Reshaping a nanobody against a bacterial A/B barrel protein

The target is a bacterial stress-response A/B barrel domain-containing protein: MVRIKLILPAPKEIPMIKHIVMFKLKDKNKENIEKVVEALKTLEGNIDVLRSTEIGVNFTESERSYDIVLITEFDNRDALNVYGPHPKHVPVVETVRSLCSVSVVVDYET

The starting binder is a nanobody (VHH): QVQLQESGGGLVQAGGSLRLSCAASGRTFSEYAMAWFRQTPGKEREFVAAISRSGGATLYADSVKGRLTISRGNAKNTVSLQMNVLKPDDTAVYYCAAFLNVFDGADFYWGQGTQVTVSS

Modelled complex:
């Protein structure tokens, strides 16, 4: 009799919140892209509740494309919520608002 | 839209305590992270403390950590700042703020402010 070995998935790790923001620049050029990216980089390692950051610059031009993505992770919804008014985050919001015409957000649990 | 009104400011001796309160009216108080900022003449507003909508997370500026405590009562639509061991450097106008979306036209709703003066 052949015994089938059942491989159970590993227990799910601690649930995380993904906060994903995509930006479209008012005036898309290399200098302005760099300014936005540099502002977003100031978030890294400066906000206790912010577990990780990833910043991407779009390379595909199309009508549906955005220019820059910020991908962030938080332990829970309270952490994401308090990130908003954080003193290291607020100046970044101001810079992004000055350079970008649109941002869109998706928040989800992983 | 939310309207915010601070109270509890005043004159206090160094080492003393004050409790600031912020009453919110309008919809959805429980949906906002709340914060306290302060401002002295000639300087930009300075972050003091923030609390998540549920109260499950708090943040403090380093200059106030261990001395000031933010709390909220969602049933009463209030946020409070307990201020202990006050120093002359804590003298400022204190503002309650509700945090909003980045692109809704404002990132905070602001109260009118309440003066705190700490005498030596």
């Amino acid at each position: 009799m052949v015994r089938i070995k059942l491989i159970l998935p590993a227990p799910k790790e601690i649930p995380m919140i993904k906060h994903i923001v995509m930006f479209k620049l008012k005036d898309k050029n290399k200098e302005n892209i760099e300014k936005v990216v540099e502002a977003l980089k100031t978030l890294e390692g400066n906000i206790d509740v912010l577990r990780s950051t990833e910043i991407g610059v779009n390379f595909t031009e199309s009508e549906r494309s955005y220019d820059i993505v910020l991908i962030t992770e938080f332990d829970n919804r309270d952490a994401l919520n308090v990130y908003g008014p954080h003193p290291k985050h607020v100046p970044v919001v101001e810079t992004v608002r000055s350079l970008c015409s649109v941002s869109v957000v998706v928040d989800y649990e992983t | 839209q939310v309207q915010l009104q601070e109270s509890g400011g005043g004159l206090v001796q160094a080492g003393g305590s004050l409790r600031l309160s912020c009453a919110a009216s309008g919809r959805t108080f429980s949906e906002y992270a709340m914060a306290w900022f302060r401002q002295t003449p000639g300087k930009e507003r300075e972050f003091v403390a923030a609390i998540s909508r549920s109260g499950g997370a708090t943040l403090y500026a380093d200059s106030v950590k261990g001395r000031l405590t933010i709390s909220r009562g969602n049933a009463k639509n209030t946020v409070s700042l307990q201020m202990n061991v006050l120093k002359p450097d804590d003298t400022a106008v204190y503002y309650c703020a509700a945090f909003l979306n980045v692109f809704d036209g404002a990132d905070f709703y602001w109260g009118q402010g309440t003066q705190v003066t700490v005498s030596s």

The site centres on the target's helical surface around D78, N81 and V82, the loop from P85 to P87, and the helix from H89 to R97, with a strand at S101 to S103 alongside. Numbering runs sequentially along each chain, without an antibody scheme. However plausible they look, all structures and binding effects here are computed, not measured. Each step mutates the current lead, initially the starting nanobody, and is compared with it.

1. A57E+F99G+V102D changes the binder's A57 in CDR2, which rests against target D78 and V82, and two CDR3 residues: F99, against target G84 and P85, and V102, without a lasting contact. Does this improve complementarity? No, predicted binding worsens greatly, and no reliable complex emerges. Glutamate may be repelled by target D78, while glycine gives up the ring covering P85.

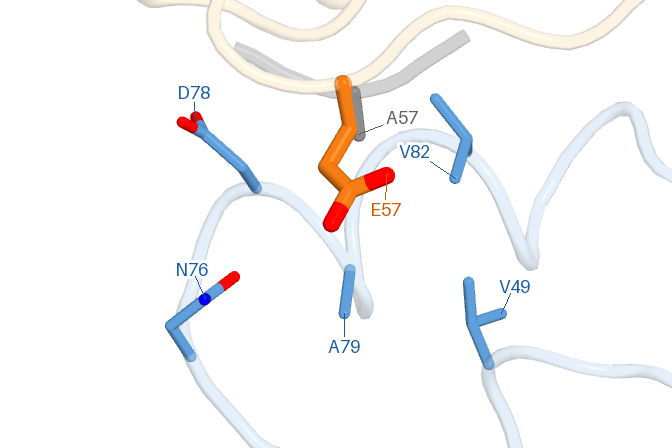
A57E beside target D78, A79 and V82, with the old side chain gray, the new one orange and target residues blue. In every panel, a dashed line is a polar contact in that particular model; the discussion ignores those that don't recur across predictions.

2. A33V+I51L+S52N alters CDR1's A33, against target N81 and P85, and CDR2's I51, which grazes target V82, and S52, which hydrogen-bonds to target D78 and meets N81. Would this mature affinity? No, predicted affinity erodes sharply, and the binder cannot be placed with confidence. Larger residues at 33 and 52 may crowd the target helix.

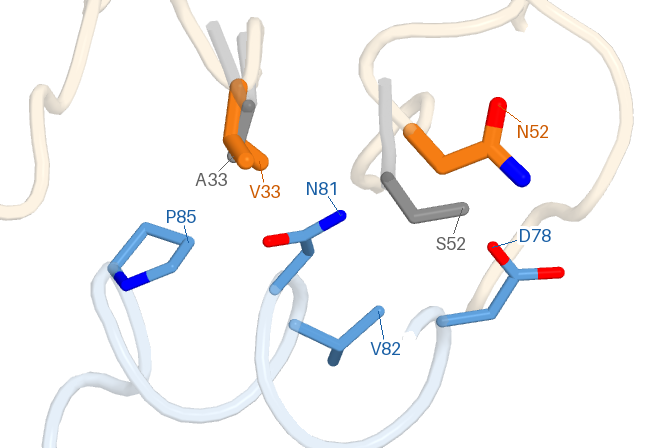
S52N and A33V near target D78, N81 and P85.

3. S52T+F99W+A106D enlarges the binder's serine at target D78, its ring over target P85, and CDR3's A106, which brushes target R97. Where does this variant stand against the current lead? Far behind in predicted binding, with no dependable pose. Threonine keeps a hydroxyl, so its extra methyl may not fit, though either companion mutation could be responsible.

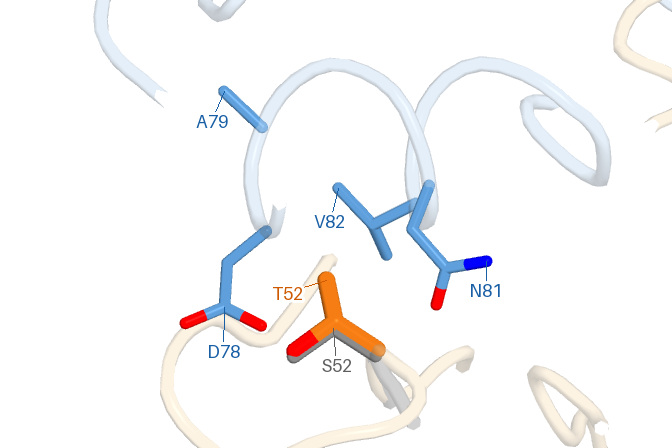
S52T overlaid on the earlier pose, near target D78 and N81.

4. S52M+F99Y revisits the binder's hydrogen bond to target D78 and its ring against G84 and P85. Is the change neutral? No, it is predicted to be severely detrimental, leaving the binding mode uncertain. Methionine is long and lacks serine's hydroxyl, making it the likelier culprit.

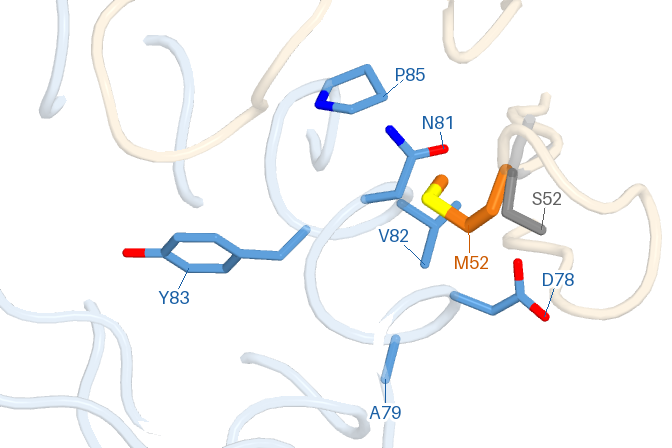
S52M overlaid on the earlier pose, near target D78, N81 and V82.

5. A50M+R53T+F103W replaces CDR2's A50, against target P85, and R53, which has a backbone hydrogen bond to target N81, plus CDR3's F103, against target V102 and S103. Would this be a step backward? Yes, predicted binding worsens. M50 adds target V82 and T53 gains a hydrogen bond to N81, but W103 only skims target H19 and V105. The pose shifts, parting binder A33 from P85 and A57 from V82, which suggests the added bulk displaces useful packing.

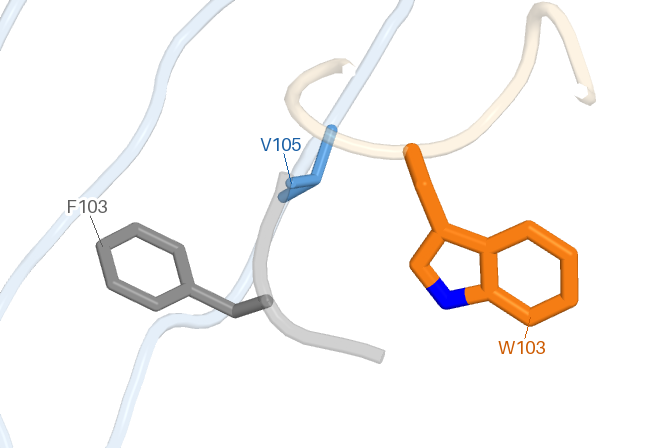
F103W near target V105, with the old binder overlaid on the new pose.

6. R53S+F99L shortens the binder's side chain beside target N81 and swaps its ring over G84 and P85 for leucine. Does this improve complementarity? No, predicted binding is essentially unchanged. S53 keeps the backbone hydrogen bond and L99 covers the same target residues, although binder A33 loses N81 and P85. Neither arginine nor an aromatic ring seems essential at these positions.

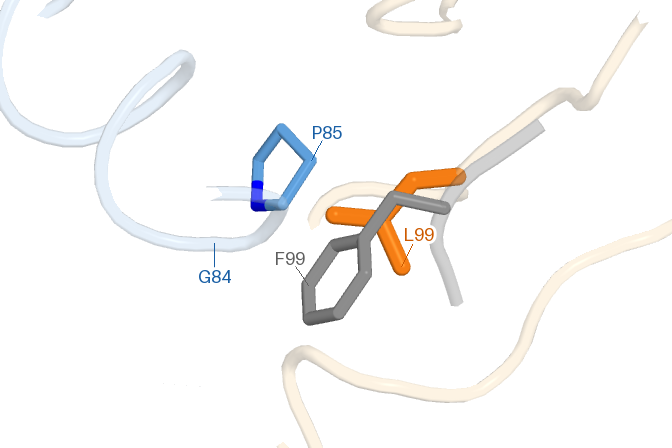
F99L beside target G84 and P85.

7. S52F+R53T+F103T changes the binder residues facing target D78, N81 and the strand at S103. Would this mature affinity? No, computed affinity falls steeply, and no convincing complex forms. T53 still permits a pose in step 5, so suspicion falls on the bulky ring at 52 or the lost ring at 103.

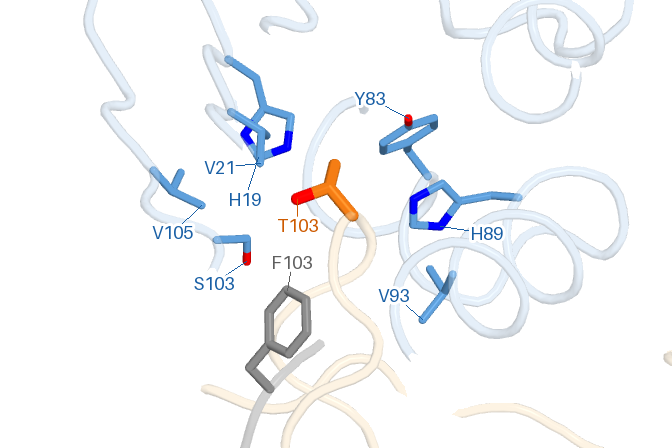
F103T overlaid on the earlier pose, near target H19, Y83 and S103.

8. A57M+F103A+D104F lengthens the binder's alanine against target D78 and V82, trims its ring at the target strand, and replaces CDR3's D104, which has no persistent contact. Where does this variant stand? Ahead in predicted binding, so it becomes the current lead. In a shifted pose, M57 adds target A79, A103 loses steady contact, and F104 lightly meets target V93. Methionine's reach and the relocated ring may both suit these nonpolar surfaces, but their contributions cannot be separated.

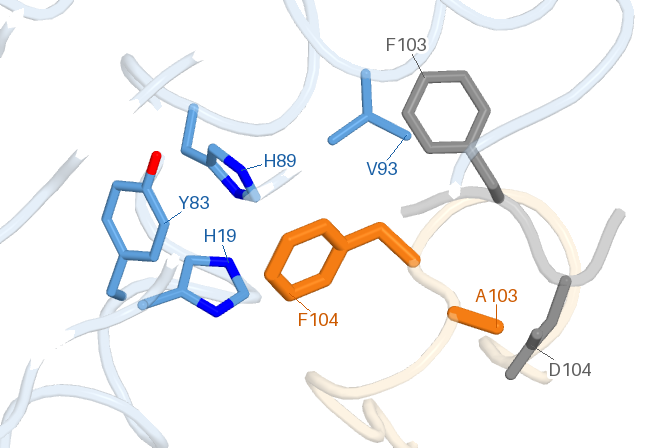
D104F and F103A near target H89 and V93, with the old binder overlaid on the new pose.

9. S52R+S54G+G56A alters both CDR2 serines that hydrogen-bond to target D78, along with G56, which just reaches it. Is this neutral? No, it is predicted to be highly detrimental, with no trustworthy pose. Arginine complements aspartate in charge but is probably too long here, and both hydroxyls are gone.

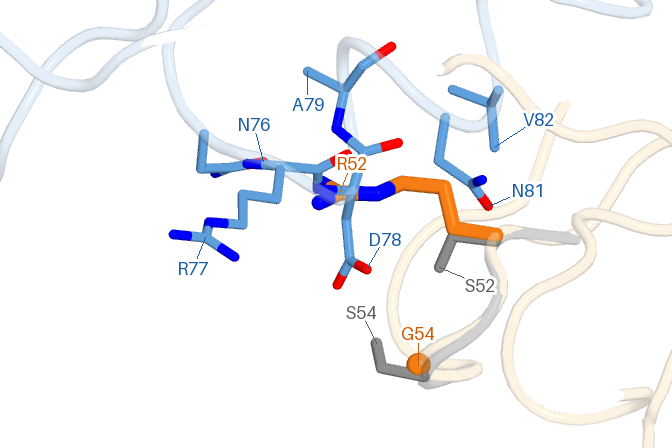
S52R and S54G overlaid on the earlier pose, around target D78.

10. I51N+S52K+F104P replaces the binder's light contacts with target V82 and V93 and puts lysine where serine bonds to D78. Would this be a step backward? Yes, a large one in the prediction, which settles on no clear complex. A positive charge again fails to stand in for S52, although a polar residue at 51 or proline at 104 could also disturb the loops.

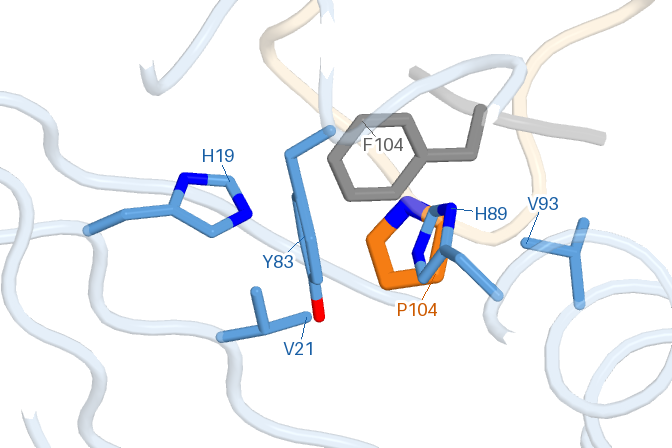
F104P overlaid on the earlier pose, near target Y83, H89 and V93.

11. I51G+F99Y+V102D changes binder I51, marginally at target V82, F99, now against target G84, P85 and V90, and V102, grazing target V105. Does this improve complementarity? No, predicted binding worsens. G51 still brushes V82, but Y99 loses V90 and D102 holds no contact, so reduced nonpolar packing may be the cost. A pose survives with Y99, strengthening the case against S52M in step 4.

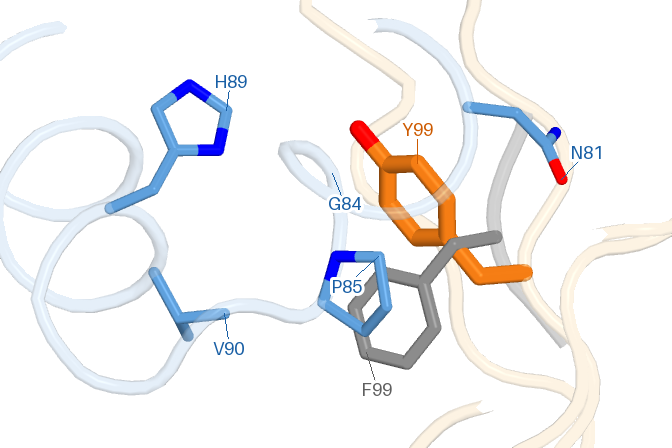
F99Y near target G84, P85 and V90.

12. F99L+F104Y+F108L replaces the binder's ring over target G84, P85 and V90 and the CDR3 rings that each skim target V93. Would this mature affinity? No, predicted affinity erodes. L99 loses V90, L108 drops out of contact, and Y104 only brushes target V93, R97 and S103. Since leucine at 99 is tolerated in step 6, shrinking 99 and 108 together may leave too little cover, though the tyrosine could also contribute.

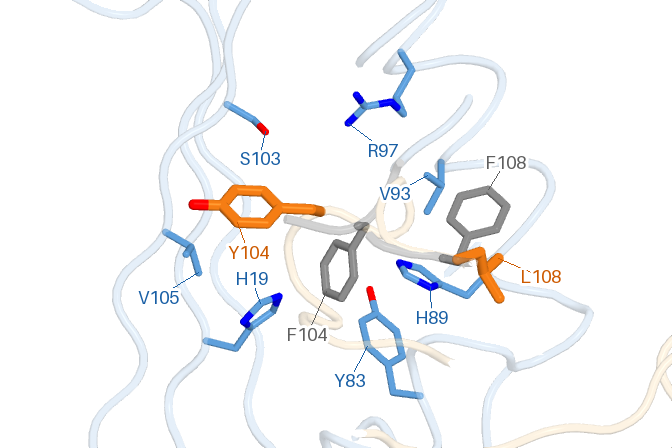
F104Y and F108L near target V93, R97 and S103.

13. I51L+S54T makes conservative swaps where the binder grazes target V82 and hydrogen-bonds to D78. Where does this variant stand? About level in predicted binding, so the current lead stays. L51 remains peripheral, while T54 keeps the hydrogen bond and nestles against D78. Position 54 apparently has room for a methyl beside its hydroxyl.

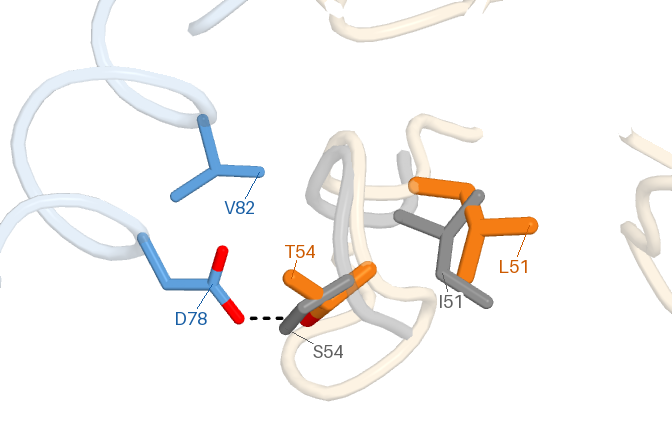
S54T and I51L near target D78 and V82.

14. S52M+F104S removes the binder's hydroxyl at target D78 and its ring near V93. Is this neutral? No, the predicted harm is large, and the binder has no reliable placement. Every replacement of S52 so far shares this fate, suggesting a tight polar niche, though none comes without other mutations.

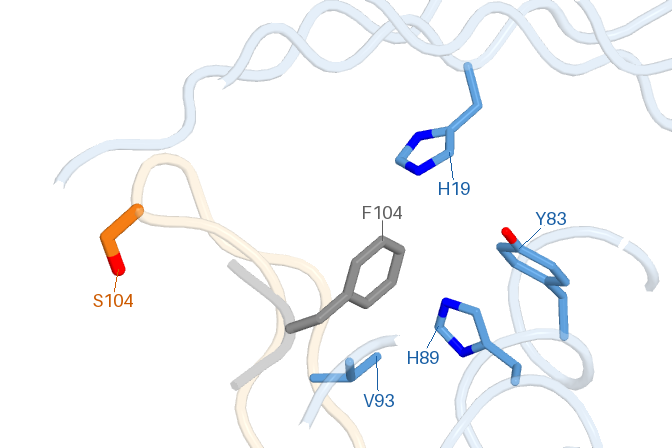
F104S overlaid on the earlier pose, near target H89 and V93.

15. Y32F+S54D changes CDR1's Y32, at the fringe of target N81, and the binder's S54, bonded to target D78. Would this be a step backward? Yes, predicted binding worsens. F32 keeps the faint contact, whereas D54 trades a hydrogen bond for a negative charge next to D78. Repulsion is the likely explanation.

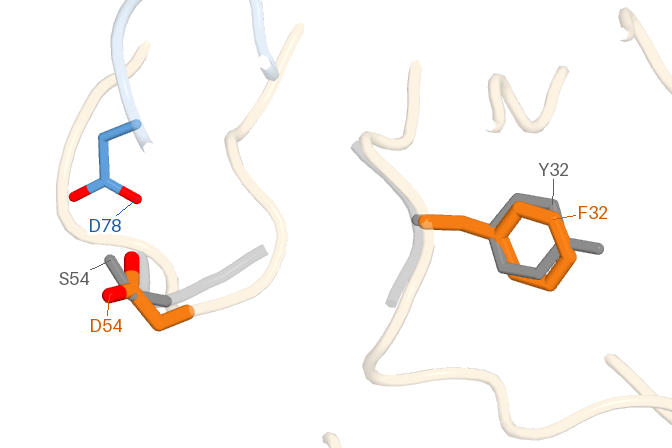
S54D and Y32F, with target D78.

16. V102G+A106P+F108R alters CDR3 residues that only brush target V105, R97 and V93, respectively. Does this improve complementarity? Yes, predicted binding improves, making this the current lead. R108 forms a salt bridge with target E94, despite nearby R97's like charge. G102 skims target H19, L80, Y83, G84 and H89, P106 has no steady contact, and binder N101 gains a hydrogen bond to target N81. Glycine and proline may reshape the loop favorably, so the salt bridge cannot take sole credit.

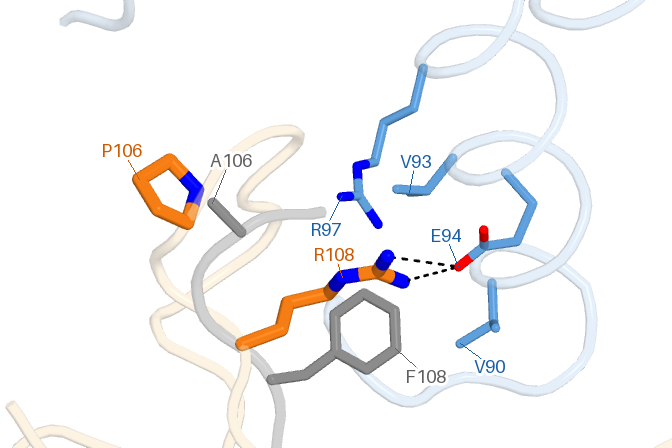
F108R and A106P near target V93, E94 and R97.

17. A33P+F99M+R108P replaces binder A33, which lies against target N81 and P85 and bonds to N81 through its backbone, F99, over target G84, P85 and V90, and R108, paired with target E94. Would this mature affinity? No, predicted affinity declines. P33, lacking a backbone NH, loses the bond and P85; M99 keeps only P85; and P108 disengages. Binder D107 regains a salt bridge to target R97, but this and other gains apparently cannot offset the losses, which include binder E31's bond to N81.

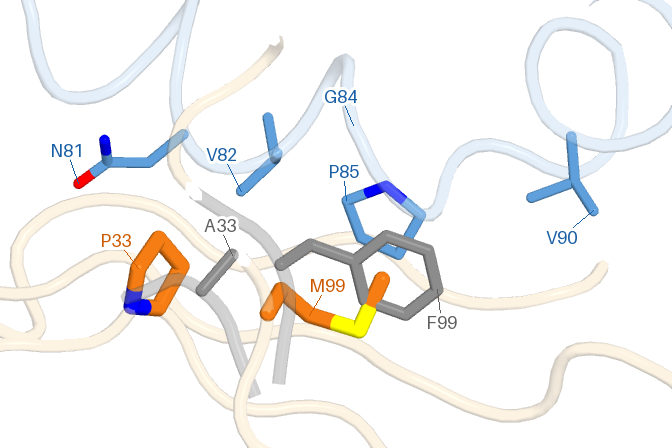
F99M and A33P near target N81, P85 and V90.

18. F99V+R108F shrinks the binder's ring over target G84, P85 and V90 and restores phenylalanine in place of the arginine paired with E94. Where does this variant stand? Ahead in predicted binding, and it becomes the current lead. The pose shifts: V99 keeps P85, F108 covers P85 and V90, and binder F104 gains target C100 and S101. Valine may make room for the restored ring, with better packing outweighing the lost salt bridge and the lost backbone bonds from binder E31 and A33 to target N81.

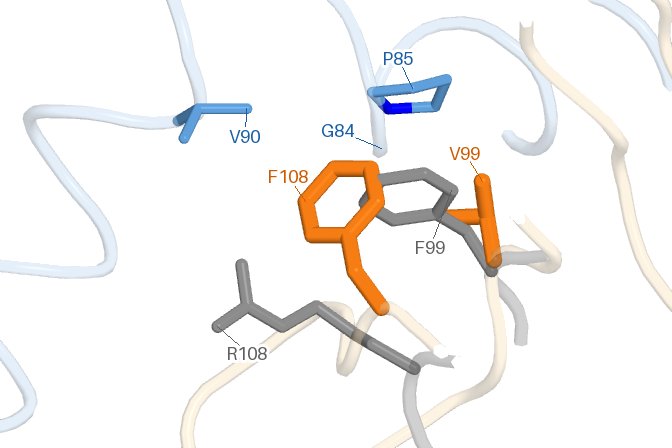
R108F and F99V near target G84, P85 and V90, with the old binder overlaid on the new pose.

The best design overall comes from step 18 and carries A57M+F99V+V102G+F103A+D104F+A106P. It is predicted to bind far better than the start, through a confidently modelled interface: QVQLQESGGGLVQAGGSLRLSCAASGRTFSEYAMAWFRQTPGKEREFVAAISRSGGMTLYADSVKGRLTISRGNAKNTVSLQMNVLKPDDTAVYYCAAVLNGAFGPDFYWGQGTQVTVSS

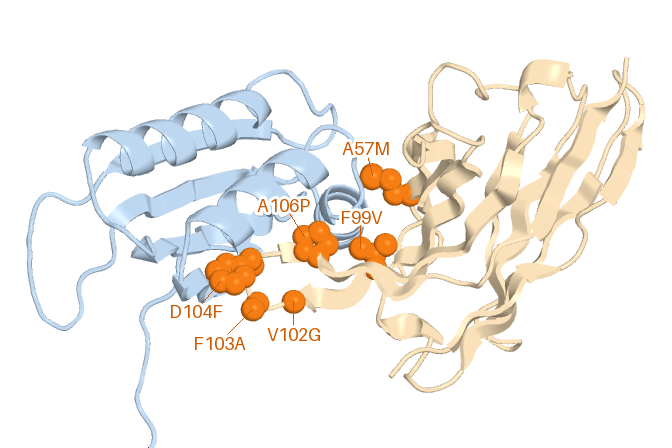
The final complex, with the target pale blue, the binder pale orange and side chains that differ from the start as orange spheres.

What does this target want from a binder? The predictions favor small hydroxyl side chains at target D78: serine at binder position 52, and serine or threonine at 54. Position 53 bonds to target N81 through its backbone and appears more permissive. Nonpolar residues surround this anchor, with binder M57 and L59 against target V82 and framework F47 against target P87.

In CDR3, the predictions favor compact V99 paired with aromatic F108 over target P85, and F104 lying across target V96, R97 and C100 to S103, preceded by small residues at 102 and 103. Binder P106 fits against target G84, H89 and V93, while D107 pairs with target R97. These gains arise in combinations, so they are best read as a set.

The predictions argue against enlarging binder S52, placing acidic residues beside target D78, and stripping the nonpolar cover from target P85 and V90.